# Editing a minibinder against a Curtobacterium DUF402 protein

The starting design is a 67-residue minibinder that lays its second and third helices against a DUF402 domain-containing protein from an unclassified Curtobacterium.

Target sequence: MAAPAEEPAVVTIVKRKRPEGTRSWRGYVVAVDERGTWVFTPAGSTHTGTDRSGLTSTCEVAQDDQGRGRHSIVLLPHAAWFVAHWVLDSEYVVHVDIATPPARSGAVWSFDDLELDPLLLQDGSFVVDDEDEFAAACADGRISGTEREAALLAVEALRIEFVSGALVTDGRDHLRASAARPLARL

Starting design: GMTEEETRELLRYLIEEIREYGEEEFAEVLEKLAEAAFESGSPGYIQYVVNLAQRGLEALERREAER

Predicted complex (target, then binder):
């Protein structure tokens, strides 16, 4: 059934892990601007993942520590090496996947996770998670030298973006505006 | 639209302005990003770096104006 004319378009986002594994979820395109495409996923929506053994699992997107799903929005940049996430009532301000630039095919957006996870914490500090996993992936060839350089530069670009504050504010505002809309869970 | 040469000139200008604010580490990161962007040949990535430099300089100018 087609969505009502007033509803935003729905897209599928696919995050790939190397050497294998995927996670996918859906969201509403709530804005497209000079930064990229903003995709909102309502609380109660689900994502599906497939692990190394081929086992498929489904759970709620953006779960808190009690397993409850939360409203979330993602920025899919036009060509930059990251995907940024805001989650309503989160323990952090913004969480970032350093990634290959998101690519679109029809209604499907995809990217490869490159392990590094910059975080902006509520106290304003900038930290980078999973550096050991990143180093291992580089050492065993899962991440190429060119990709390694791009990933590290993306971390430094995000440090700049977080100092300016506009990216953080834009994501927060898009999330809150979208959460106020009566959009059905996906 | 801007040619590649014009874009390189704009980035050089923005980076030098940022360096003049004393933000040498920021300027160095932007130089590396610019090099990577032009090597990639991706117009979107080039534009991202230009926008990042412009936003960065605007933020520095705003901080100075508030003193």
């Amino acid at each position: 059934m087609a969505a009502p004319a007033e509803e935003p378009a729905v897209v599928t986002i696919v995050k790939r892990k190397r050497p294998e594994g995927t996670r996918s979820w859906r969201g509403y395109v709530v804005a497209v601007d000079e930064r990229g495409t903003w995709v909102f996923t309502p609380a109660g929506s689900t994502h599906t993942g497939t692990d190394r053994s081929g086992l498929t699992s489904t759970c709620e997107v953006a779960q808190d520590d009690q397993g409850r799903g939360r409203h979330s929005i993602v920025l899919l940049p036009h060509a930059a090496w990251f995907v940024a996430h805001w989650v309503l009532d989160s323990e952090y301000v913004v969480h970032v996947d350093i990634a290959t630039p998101p690519a679109r095919s029809g209604a499907v957006w995809s990217f490869d996770d490159l392990e590094l996870d910059p975080l902006l914490l509520q106290d304003g500090s900038f930290v980078v998670d999973d550096e050991d996993e990143f180093a291992a992936a580089c050492a065993d060839g899962r991440i190429s030298g060119t990709e390694r350089e791009a990933a590290l530069l993306a971390v430094e670009a995000l440090r700049i973006e977080f100092v300016s504050g506009a990216l953080v504010t834009d994501g927060r505002d898009h999330l809150r505006a979208s959460a106020a809309r009566p959009l059905a869970r996906l | 639209g801007m040619t590649e040469e014009e874009t390189r000139e704009l980035l050089r200008y923005l980076i030098e302005e940022i360096r003049e604010y004393g933000e040498e580490e920021f300027a160095e990161v932007l130089e590396k990003l610019a090099e990577a962007a032009f090597e990639s040949g991706s117009p979107g990535y080039i534009q991202y770096v230009v926008n990042l430099a412009q936003r960065g300089l605007e933020a520095l100018e705003r901080r100075e104006a508030e003193r």

Binder residues Phe26, Val29, Leu33 and Leu52 cover a hydrophobic stripe on a target helix, formed by Leu153, Ala157 and Ile160. The binder's Tyr45 and Tyr48 lie against target residues 80–82, while its Arg55 pairs with target glutamates.

All structures and binding effects here are computed, and none is measured. Below, residues belong to the binder unless identified as the target's.

## Round 1: G44R+Y48R

Problem: With G44R+Y48R, does the binder hold the target any differently?

Solution: Yes, its predicted hold is far weaker. Tyr48 rested on target Ala80, Phe82 and Ala157, and Gly44 grazed target Ala79. The variant cannot be placed reliably, perhaps because two long, charged side chains suit this nonpolar patch poorly. The starting design remains the current lead.

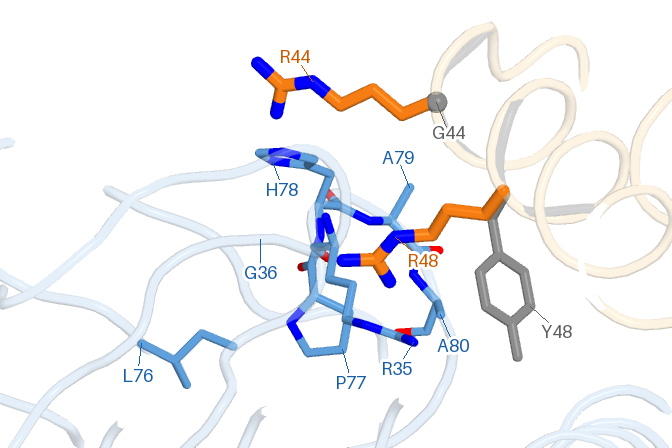
G44R+Y48R laid onto the earlier pose near target Ala79 and Ala80, with old side chains gray, new ones orange and target residues blue. In every panel, a dashed line is a polar contact in that particular model; a bond that most other predictions lack is treated as absent in the text.

## Round 2: L33V+A36Y

Problem: Is L33V+A36Y a poorer binder than the current lead?

Solution: Yes, it is predicted to be much poorer. Ala36 only brushed target Leu153, whereas Tyr36 covers target Glu149, Ala150 and Leu153. However, the shorter Val33 loses target Ala157, which may outweigh that added surface.

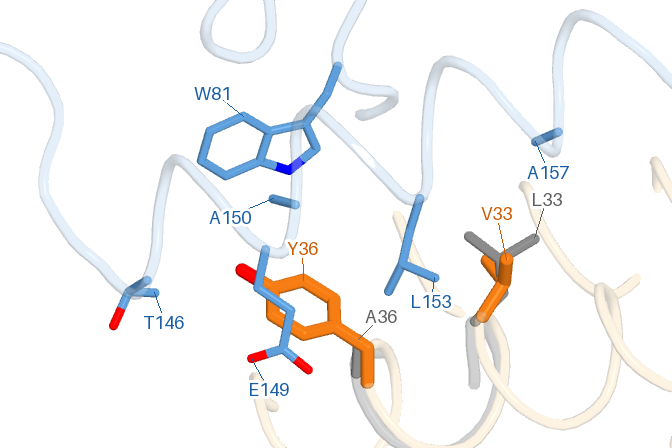
L33V+A36Y beside target Glu149, Ala150, Leu153 and Ala157.

## Round 3: A34V+Q47R

Problem: Would A34V+Q47R disrupt binding?

Solution: No, predicted binding looks undisturbed. Neither position touches the target steadily, before or after, which probably explains the tolerance. The edits are not kept.

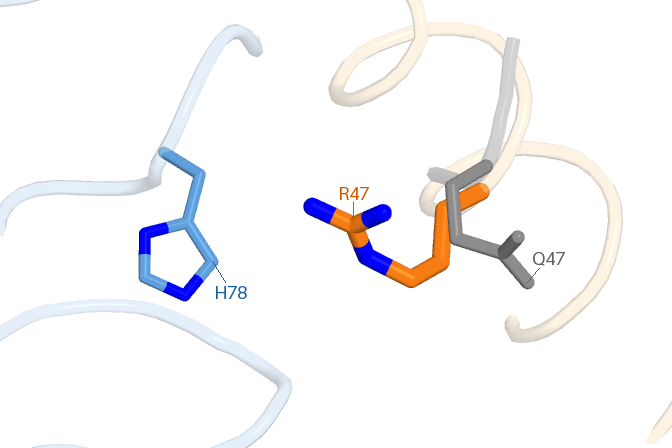
Q47R near target His78.

## Round 4: F26N+L33A

Problem: Is F26N+L33A stronger, weaker or unchanged?

Solution: Far weaker in the prediction, with no dependable placement. Phe26 covered target Ile160, and Leu33 covered target Leu153 and Ala157. Shrinking both plausibly removes too much hydrophobic contact from helix 2.

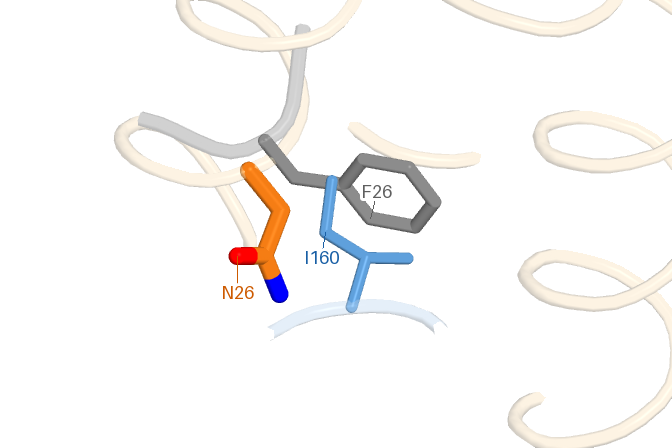
F26N beside target Ile160.

## Round 5: F26I+Y48E

Problem: Would dropping F26I+Y48E mean missing a better binder?

Solution: No, predicted binding declines steeply, and the pose becomes uncertain. Isoleucine keeps position 26 hydrophobic, but glutamate puts a charge where Tyr48 met target Ala80, Phe82 and Ala157. That seems the likelier culprit, though the edits are not separated.

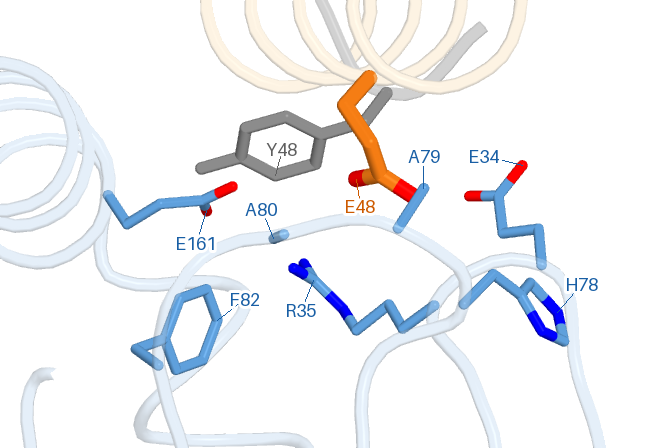
Y48E among target Glu34, Ala80, Phe82 and Glu161.

## Round 6: L33P+Y45T

Problem: Does swapping in L33P+Y45T change the binder's hold?

Solution: Yes, the modelled hold is far worse, and no clear pose emerges. Proline probably distorts helix 2 where Leu33 met the stripe, and threonine lacks the ring that Tyr45 laid against target Trp81.

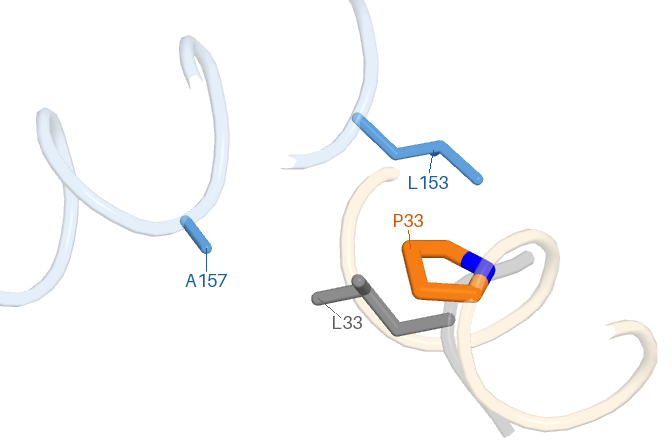
L33P laid onto the earlier pose beside target Leu153 and Ala157.

## Round 7: L33F+Y48Q

Problem: Does L33F+Y48Q bind more poorly than the current lead?

Solution: Yes, far more poorly by prediction, with no trustworthy fit. Phenylalanine may be too bulky for leucine's place against target Leu153 and Ala157, while glutamine gives up the aromatic contact with target Phe82.

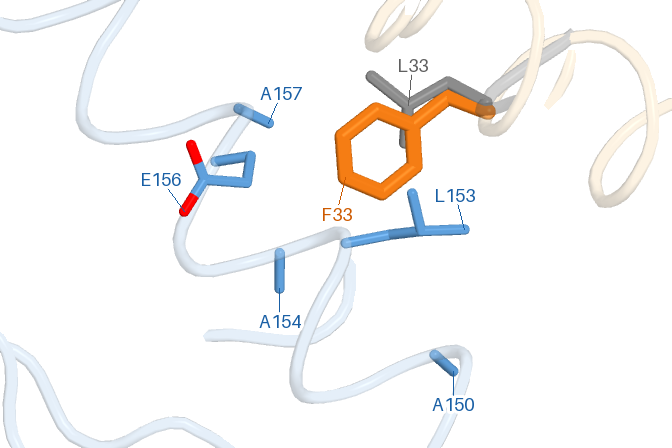
L33F overlaid on the earlier pose near target Leu153, Ala154 and Ala157.

## Round 8: Y48A+R55G

Problem: Would Y48A+R55G disturb binding to the target?

Solution: Yes, computed binding is severely disrupted, leaving the pose unresolved. The edits remove both the Tyr48 ring and Arg55's salt bridges to target Glu34 and Glu161. Glycine may also loosen helix 3.

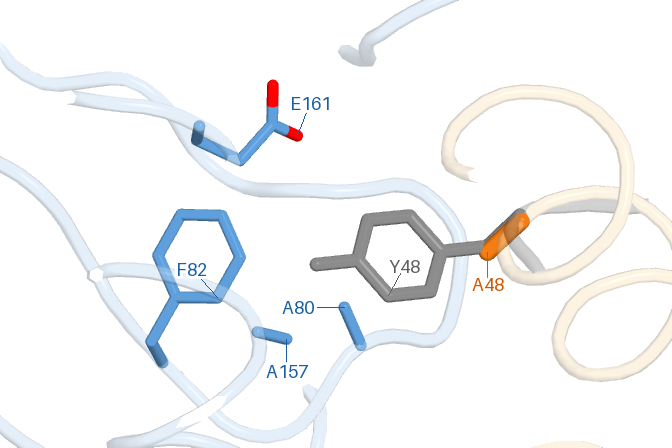
Y48A laid onto the earlier pose near target Ala80, Phe82 and Ala157.

## Round 9: L33M+G56A

Problem: Where does L33M+G56A belong: stronger, weaker or no change?

Solution: Stronger, as predicted. Flexible Met33 keeps leucine's contacts with target Leu153 and Ala157. Ala56 lightly touches target Ile160, where glycine had no steady contact, and may stabilize helix 3. Elsewhere, Leu30 now reaches target Ile160, and Tyr48 gains a hydrogen bond to target Glu161. Either edit could be responsible, and both enter the current lead.

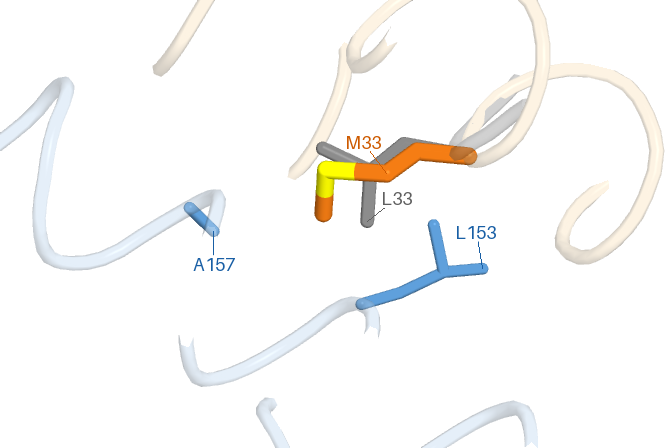
L33M against target Leu153 and Ala157.

## Round 10: K32M+R55K

Problem: Would leaving out K32M+R55K cost us a better binder?

Solution: No, expected binding falls sharply, with no reliable pose. Lys32 leaned on target Leu153, and Arg55 bridged target Glu34 and Glu161. Lys55 keeps the charge but may not span both partners as arginine's broad tip does. Met32 could also contribute.

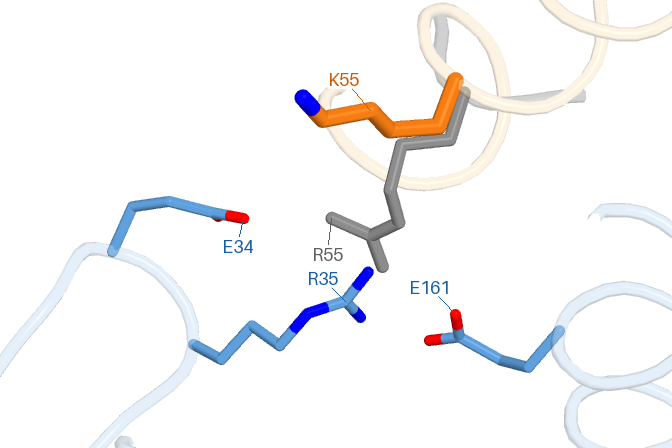
R55K overlaid on the earlier pose near target Glu34, Arg35 and Glu161.

## Round 11: K32R+Y45H

Problem: With K32R+Y45H, does the binder grip any differently?

Solution: Yes, its predicted grip is much weaker and its placement unclear. Arg32 preserves the charge of the lysine that lay on target Leu153. Histidine is smaller than tyrosine and may cover target Trp81 less well.

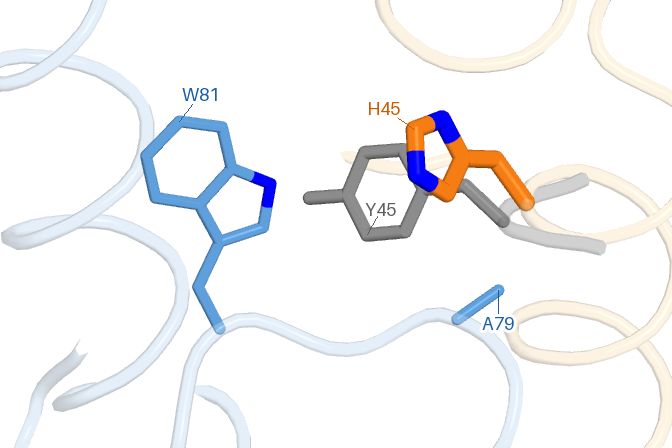
Y45H beside target Ala79 and Trp81.

## Round 12: F26S+N51Q

Problem: Is F26S+N51Q a poorer binder than the current lead?

Solution: No, it is predicted to bind better. Phe26 touched target Ile160 and Val163, and Ser26 retains only the first. Gln51 merely grazes target Glu34, to which Asn51 made a hydrogen bond. These contacts do not explain the gain. Both edits are carried forward.

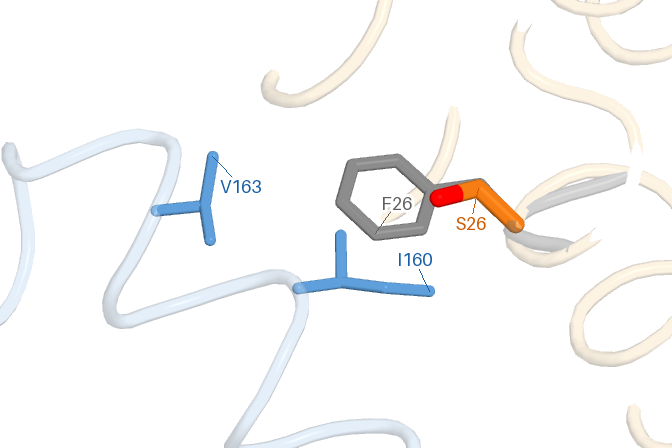
F26S near target Ile160 and Val163.

## Round 13: A59K+R63Q

Problem: Would A59K+R63Q disrupt binding?

Solution: Yes, modelled binding weakens. Lys59 rests on target Ser164 as alanine did, but Gln63 loses Arg63's hydrogen bond to the backbone of target Val163, a possible cause.

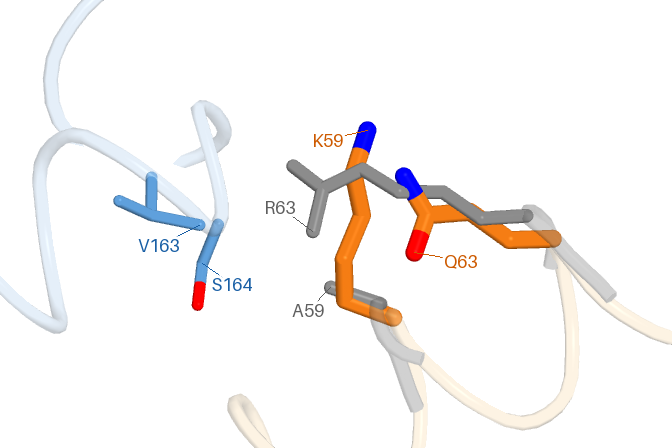
A59K+R63Q beside target Val163 and Ser164.

## Round 14: Y45K+A59E

Problem: Does Y45K+A59E count as stronger, weaker or unchanged?

Solution: Much weaker by prediction, with no convincing pose. Lysine removes the aromatic partner of target Trp81. Glutamate replaces a small contact on target Ser164 with a negative charge, which this acidic target helix may repel.

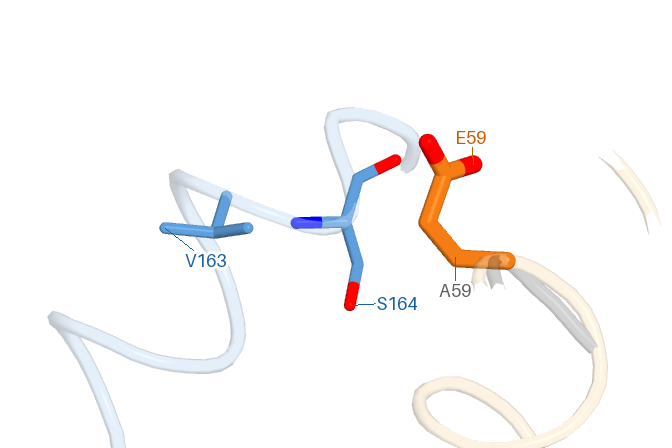
A59E laid onto the earlier pose near target Val163 and Ser164.

## Round 15: M33F+L52F

Problem: Would discarding M33F+L52F mean overlooking a better binder?

Solution: No, computed binding drops heavily, and the variant finds no clear seat. Met33 met target Leu153 and Ala157, while Leu52 met target Ala157, Ile160 and Glu161. Two rigid rings probably overcrowd this shared area.

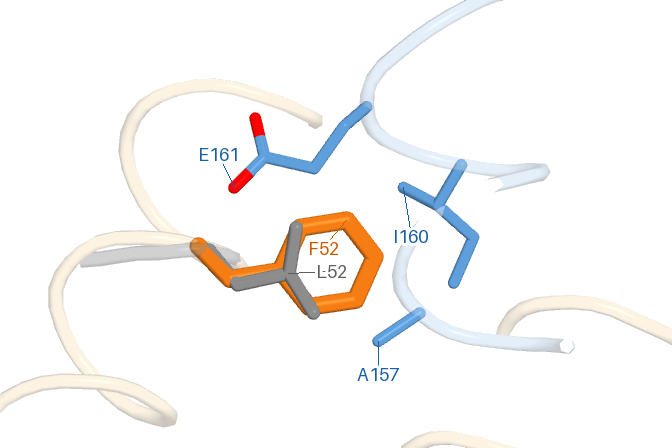
L52F overlaid on the earlier pose against target Ala157, Ile160 and Glu161.

## Round 16: E25R+A36F

Problem: If we swap in E25R+A36F, does the hold change?

Solution: Yes, the binder is predicted to hold on better. Glu25 had no steady contact, whereas Arg25 forms a salt bridge with target Glu156, although it nears the like-charged target Arg159. Ala36 skimmed target Leu153, but Phe36 spreads over target Thr146, Glu149, Ala150 and Leu153, plausibly burying more surface. Both edits join the current lead.

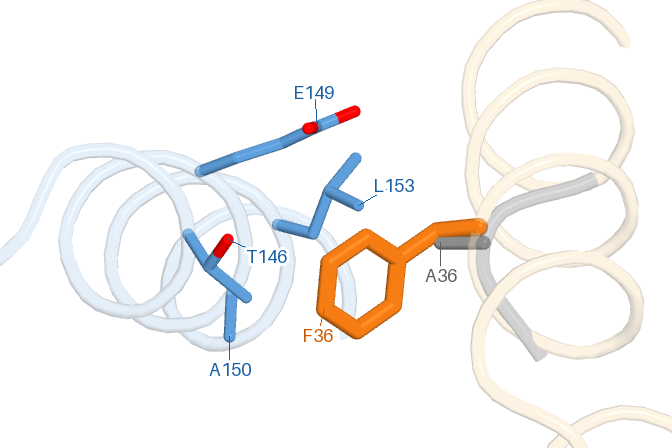
A36F against target Thr146, Glu149, Ala150 and Leu153.

## Round 17: R25E+M33L

Problem: Does R25E+M33L bind more poorly than the current lead?

Solution: No, predicted binding is about equal. The salt bridge to target Glu156 disappears, and Leu33 makes the same contacts as methionine. This hints that Phe36 and Ala56 mattered more in their rounds, though the two reversals could offset each other. The current lead stays.

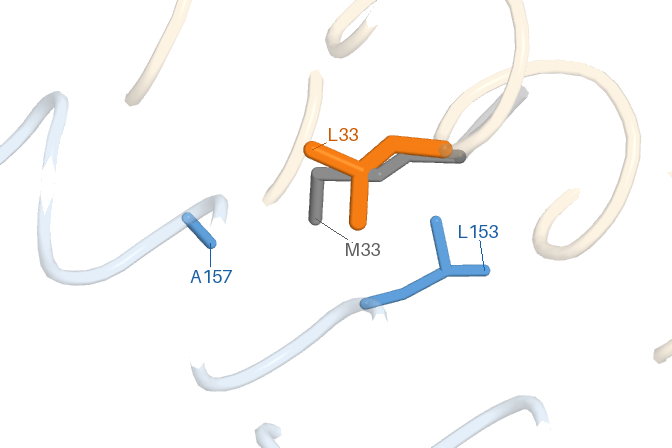
M33L beside target Leu153 and Ala157.

## The resulting design

The best design comes from round 16 and carries E25R+F26S+L33M+A36F+N51Q+G56A. It is predicted to bind far better than the start, with a confidently modelled interface.

Final sequence: GMTEEETRELLRYLIEEIREYGEERSAEVLEKMAEFAFESGSPGYIQYVVQLAQRALEALERREAER

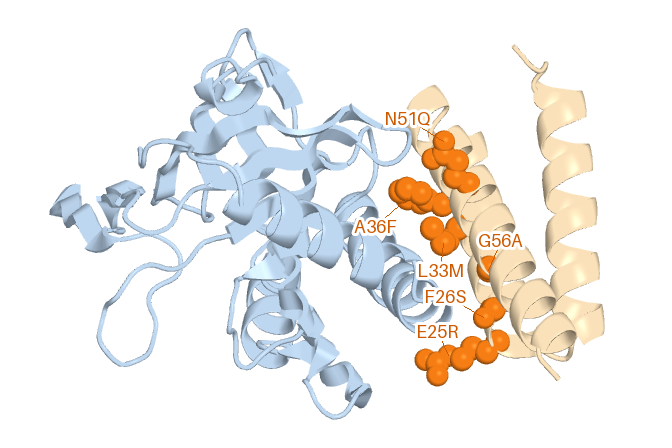
The final complex, with the target pale blue, the binder pale orange and side chains that differ from the start as orange spheres.

## What this target wants

The predictions favor medium-sized hydrophobic side chains against the target's Leu153, Ala157 and Ile160 stripe: leucine or methionine at binder position 33, and Leu52, supported by Val29 and Leu30. Phe36 extends that surface and alanine appears to suit position 56, while position 26 need not be aromatic.

They also favor keeping Tyr45 on target Trp81, Tyr48 on target Ala80 and Phe82, and Arg55 paired with target Glu161. Since every edit comes in a pair, individual blame is uncertain. Still, the predictions argue against replacing those tyrosines or that arginine, placing rings at 33 or 52, and putting proline or a short side chain at 33.